Interviewer: A phenylalanine in a loop, just after two glycines and an arginine, marks this site on a TIGR02391 family protein from Actinomycetes.

The target sequence is: MNQIRDLEWARKRLECYLEAVRAYDSALHSATGGRFNSELYEAAVKLEPAAKEIMRRVDPAFEDYDLVMSASRKALDSALRSISLIDDAEEFENHLGPVGPQLSASNLHPWVWEVARSLWETEHYRAAVQVAATSINAHLQQWSGRADVSDLDLLQQLLSKESPSSGKPRLRWSADPNSDEYRSMESGLRAYATGVFQCIRNRVTHDVDELTEQEGLERLAAMSLLCHLLESCSLVEEE

The starting 80-residue minibinder is: GDEDRFQRVFMQAKARFAGDPDKLEAALRMFNMLYVLMKRPGMEETFARQIEKARRLVEKPGVTLEELEREAEELERLVR

How do they meet?

Designer: The binder's first two helices lie against that residue, the target's F36, and nearby patches around L28 and M69. Every structure and binding change here is a computational prediction, not an observation. Each variant is made from and compared with the best design so far, which only an improvement replaces.

Interviewer: What happens with Q to Y at position 7 and N to M at position 32?

Designer: The pair is predicted to be severely damaging. The binder's Q7 hydrogen-bonds to the backbone of the target's F36, and its N32 to the target's Y24. The variant has no reliable placement, and either edit could be responsible.

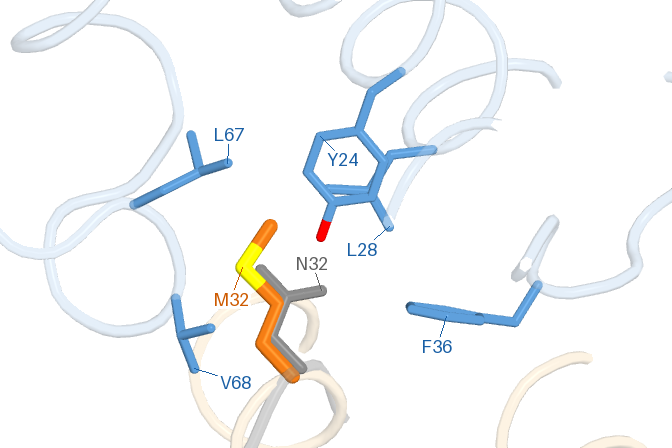
N to M at position 32, overlaid on the earlier pose near Y24 and V68, with the old side chain gray, the new orange and target residues blue. Each close-up shows one of several predicted models, with close polar atoms joined by dashes; the description keeps to bonds found in a majority of the models.

Interviewer: And Q to L at position 7 with R to A at position 29?

Designer: These are predicted to diminish binding sharply. Neither new side chain can hydrogen-bond, whereas the originals reach the target's backbone at F36 and M69. That may explain why no dependable pose emerges.

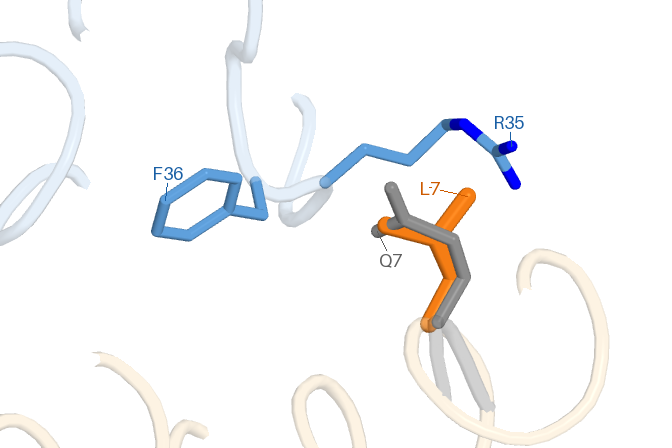
Q to L at position 7, overlaid on the earlier pose beside the target's R35 and F36.

Interviewer: What about Y to L at position 35?

Designer: It is predicted to be very damaging. Y35, on the binder's second helix, rests against the target's F36, S38 and Y41. Leucine leaves the pose uncertain, perhaps because it cannot span that surface as a ring does.

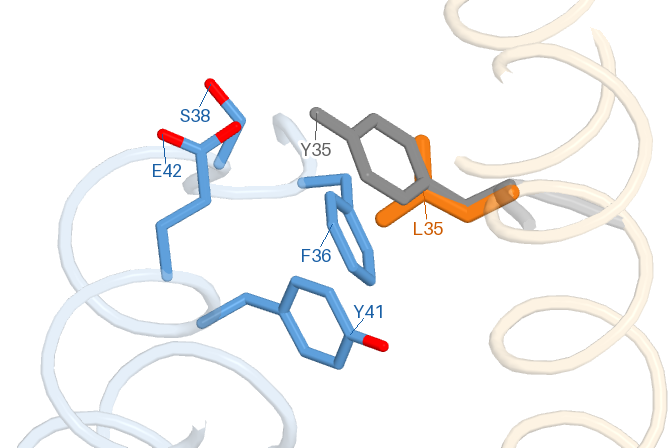
Y to L at position 35, overlaid on the earlier pose by the target's F36, S38 and Y41.

Interviewer: How does R to L at position 80 fare?

Designer: That edit is predicted to diminish binding. The binder's terminal residue keeps touching the target's M69 and adds D66, but binder R29 loses its hydrogen bond and binder V36 its contact with the target's V68. Those losses may outweigh the gain.

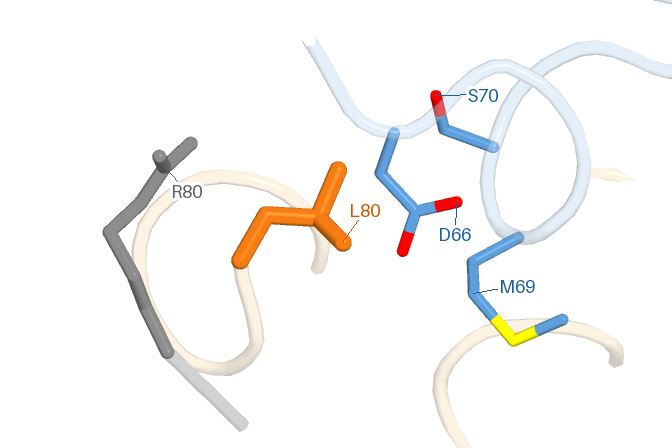
R to L at position 80, with the target's D66, M69 and S70.

Interviewer: And Q to N at position 7?

Designer: This is predicted to boost binding, and it becomes the best design so far. Asparagine, on the first helix, gives up packing against the target's F36 but keeps the backbone hydrogen bond and the R35 contact. The binder's D4 also gains a salt bridge to R35, so the shorter amide may let the helix settle more favorably.

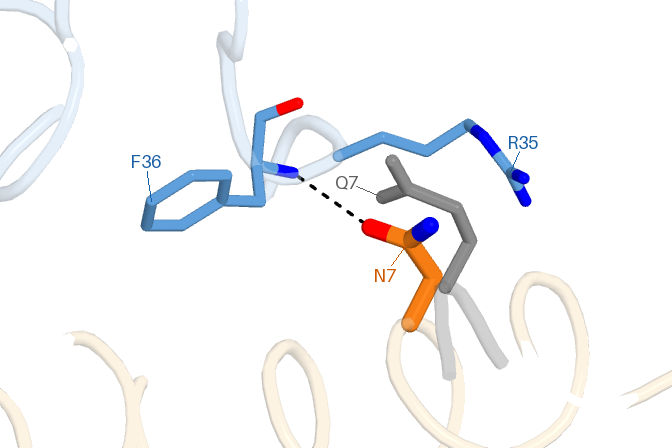
Q to N at position 7, with the target's R35 and F36.

Interviewer: What comes of N to D at position 7 with M to I at position 33?

Designer: Together they are predicted to be damaging. Aspartate only grazes the target's R35 and F36, losing the hydrogen bond, possibly because it lacks the amide's donor group. The binder's D4 salt bridge goes too. Isoleucine keeps the target's M69 but loses V68, so the blame cannot be assigned.

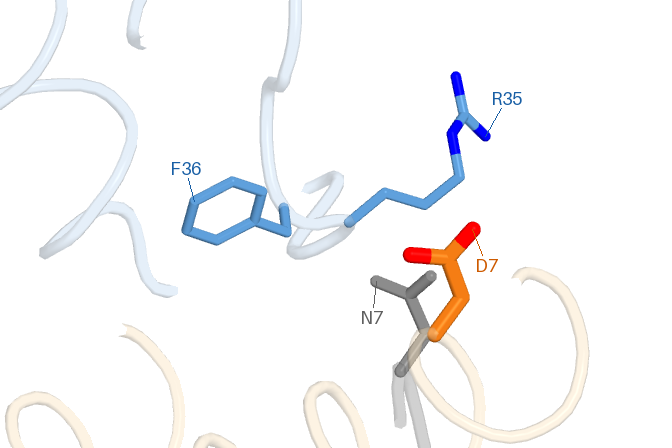
N to D at position 7, with the target's R35 and F36.

Interviewer: What about F to T at position 6?

Designer: A large loss of binding is predicted. The binder's F6 lies against the target's F36, and with threonine there is no convincing pose. A small polar side chain probably cannot replace the contact between two aromatic residues.

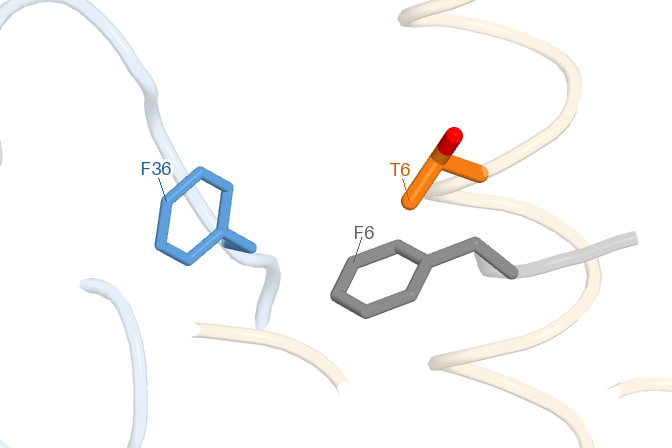
F to T at position 6, with the target's F36.

Interviewer: How about R to L at position 80, now alongside N7?

Designer: Again it is predicted to diminish binding. Here arginine only brushes the target's M69, while leucine packs against it. The contacts do not explain this result.

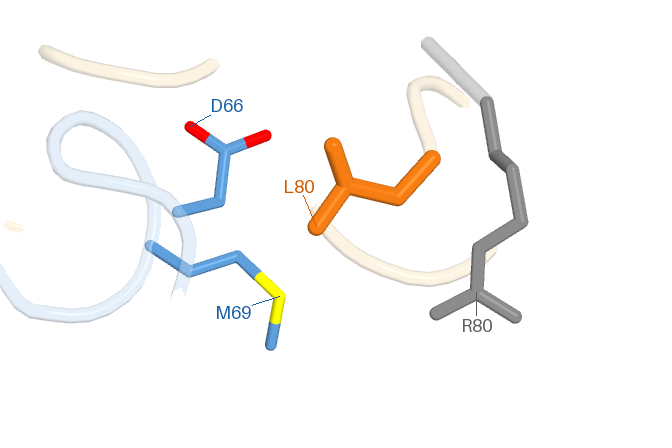
R to L at position 80, with the target's D66 and M69.

Interviewer: And F to L at position 10?

Designer: It is predicted to be strongly damaging. The binder's F10 bridges the target's L28, R35 and F36, whereas leucine reaches only F36. Being hydrophobic is apparently not enough without the ring's breadth.

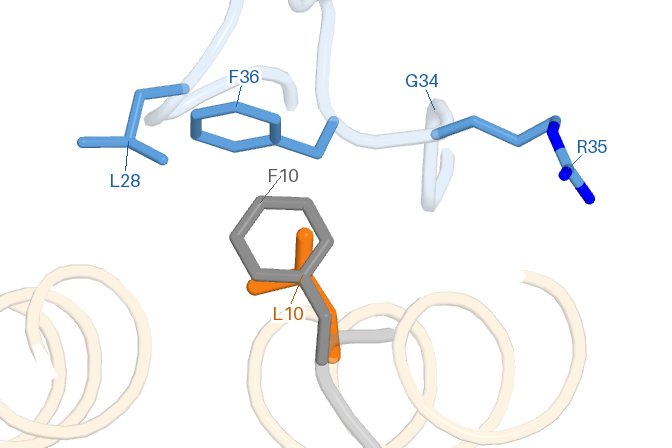
F to L at position 10, with the target's L28, R35 and F36.

Interviewer: What does K to F at position 14 do?

Designer: It is predicted to diminish binding greatly. The binder's K14 hydrogen-bonds to the target's backbone at A27, L28 and S30, where a helix ends. Exposed carbonyls at such a spot suit a positive amino group. Phenylalanine offers them no donor, which may be why the pose becomes unreliable.

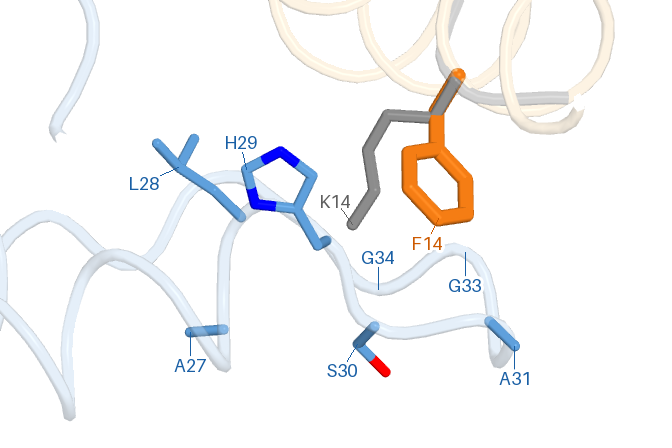
K to F at position 14, overlaid on the earlier pose near the target's A27, L28 and S30.

Interviewer: And E to L at position 25?

Designer: This edit is predicted to be highly damaging. E25, on the binder's second helix, touches and hydrogen-bonds to the target's H29. Leucine cannot make that bond, and the variant finds no clear placement, suggesting the polar pairing matters.

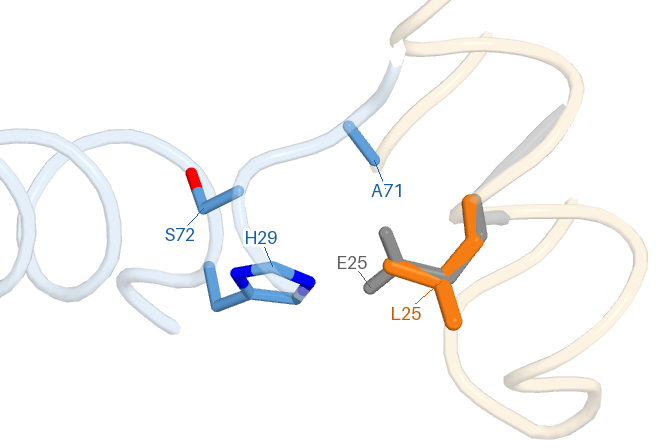
E to L at position 25, overlaid on the earlier pose near the target's H29.

Interviewer: What about M to Y at position 11 with M to I at position 33?

Designer: The combination is predicted to diminish binding. Tyrosine keeps the target's G34 but loses R35, and isoleucine again loses V68. Flexible methionines may follow these surfaces better, though the two effects cannot be separated.

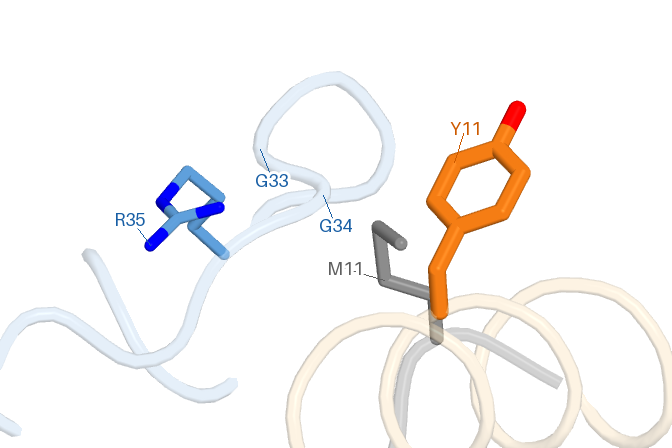
M to Y at position 11, with the target's G33, G34 and R35.

Interviewer: How do E to D at position 3 and N to P at position 32 fare?

Designer: They are predicted to be highly advantageous, and both join N7 in the best design so far. Binder position 3 hardly meets the target's R35 before or after. Proline gives up the hydrogen bond to the target's Y24, keeps V68, and adds packing against F36 and Y41. Its compact ring plausibly suits that hydrophobic patch, although neither edit appears alone to settle the credit.

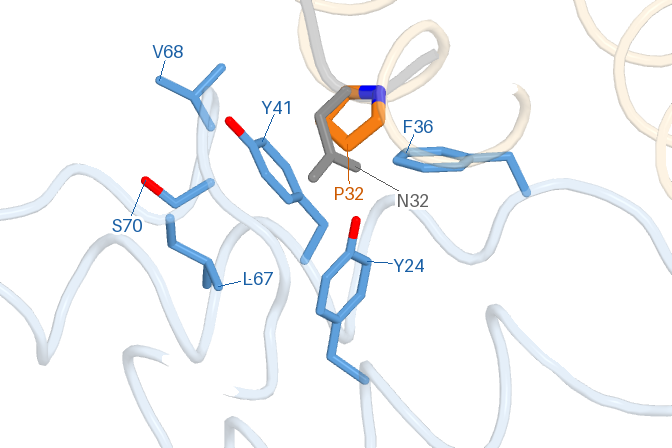
N to P at position 32, with the target's Y24, F36, Y41 and V68.

Interviewer: And F to L at position 10 with K to M at position 14?

Designer: Binding is predicted to fall steeply. No trustworthy pose remains once the ring spanning the target's L28, R35 and F36 and the amino group bonding to its backbone are both gone. Leucine was already damaging alone in the earlier prediction, so methionine's share is unknown.

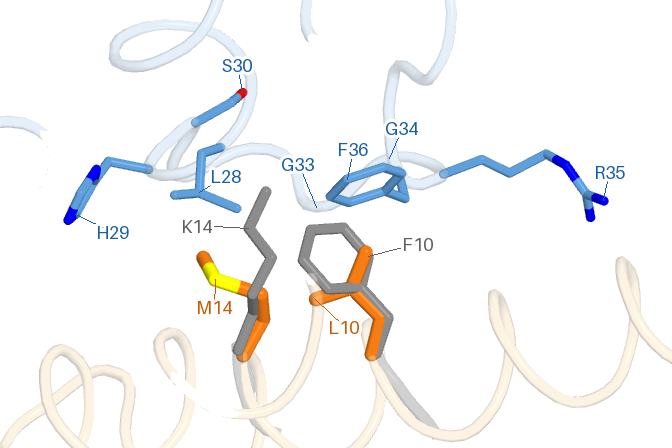
K to M at position 14 and F to L at position 10, overlaid on the earlier pose near the target's L28, S30 and F36.

Interviewer: What about L to Y at position 28?

Designer: It is predicted to be damaging. Like the binder's leucine, tyrosine touches the target's L28 and H29, and it adds a hydrogen bond to that L28's backbone. Binder V79 also gains contact with the target's M69. These gains leave the loss unexplained.

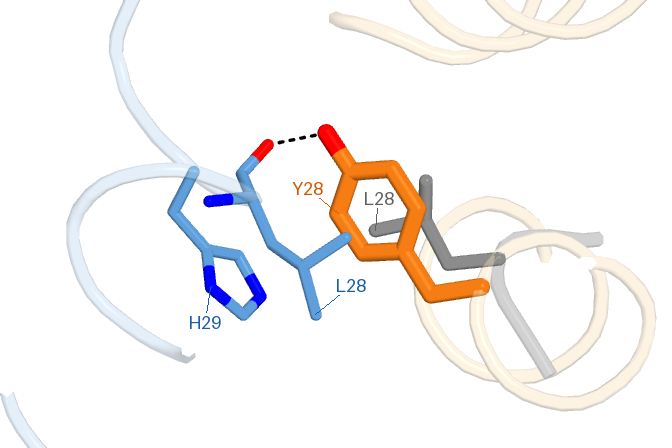
L to Y at binder position 28, with the target's L28 and H29.

Interviewer: And M to Y at position 33?

Designer: That is predicted to diminish binding. Tyrosine keeps the target's M69 but trades V68 for S70, and the binder's P32 loses contact with the target's F36. Both isoleucine variants also lose V68, suggesting that methionine's flexible reach is useful here.

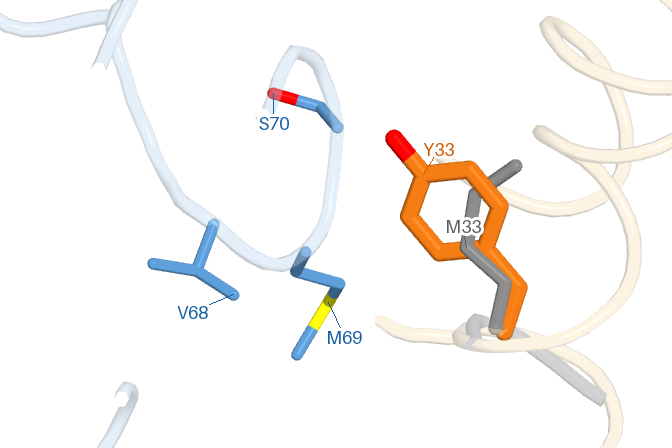
M to Y at position 33, with the target's V68, M69 and S70.

Interviewer: What happens with A to K at position 15 and D to E at position 22?

Designer: They are predicted to be tolerated, with about the same binding, and are not carried forward. Neither binder position touches the target consistently before or after, which probably explains it.

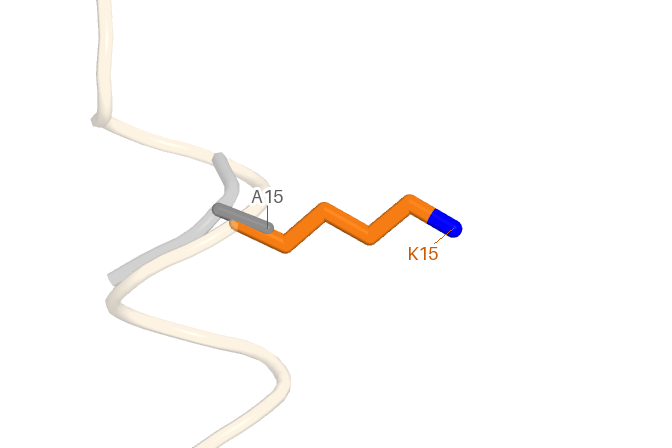
A to K at position 15, with no target residue near enough to draw.

Interviewer: And R to Q at position 29?

Designer: It is predicted to be neutral, so arginine stays. Glutamine makes a hydrogen bond to the backbone of the target's M69, as arginine does, suggesting that the bond matters more than the charge.

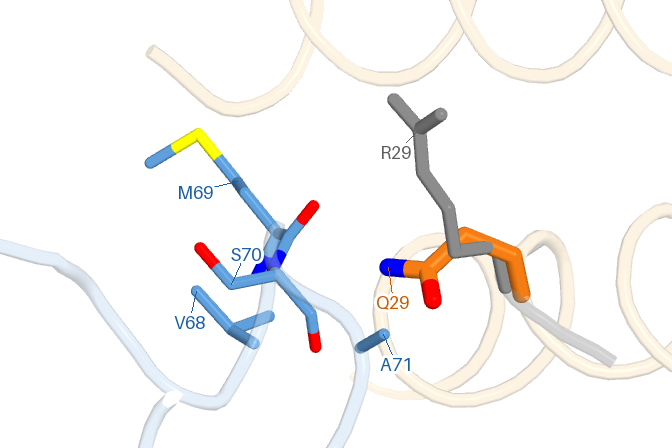
R to Q at position 29, with the target's V68, M69, S70 and A71.

Interviewer: Which design is best overall?

Designer: The one with E to D at position 3, Q to N at position 7 and N to P at position 32. It has a confidently modelled interface and is predicted to bind far better than the start.

Its sequence is: GDDDRFNRVFMQAKARFAGDPDKLEAALRMFPMLYVLMKRPGMEETFARQIEKARRLVEKPGVTLEELEREAEELERLVR

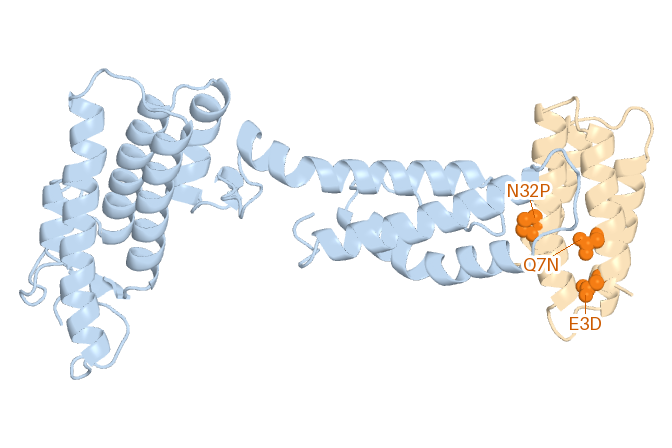
The final complex, with the target pale blue, the binder pale orange and the changed side chains as orange spheres.

Interviewer: What does this target want from a binder?

Designer: The predictions favor aromatic side chains at binder positions 6, 10 and 35, surrounding the target's F36. They favor compact proline at 32, seen only together with D3, against the target's F36, Y41 and V68. Leucine at binder position 28 and flexible methionine at 33 are preferred over tyrosine.

Around that core, they favor polar partners: a short amide at 7 and lysine at 14 for the target's backbone, glutamate at 25 for its H29, and arginine or glutamine at 29 for its M69 backbone. The binder's D4 adds a salt bridge to the target's R35.

They argue against shrinking the aromatics, replacing K14 or E25 with hydrophobic residues, or assuming that extra contacts help, since leucine at 80 and tyrosine at 28 both add some and are still predicted to diminish binding.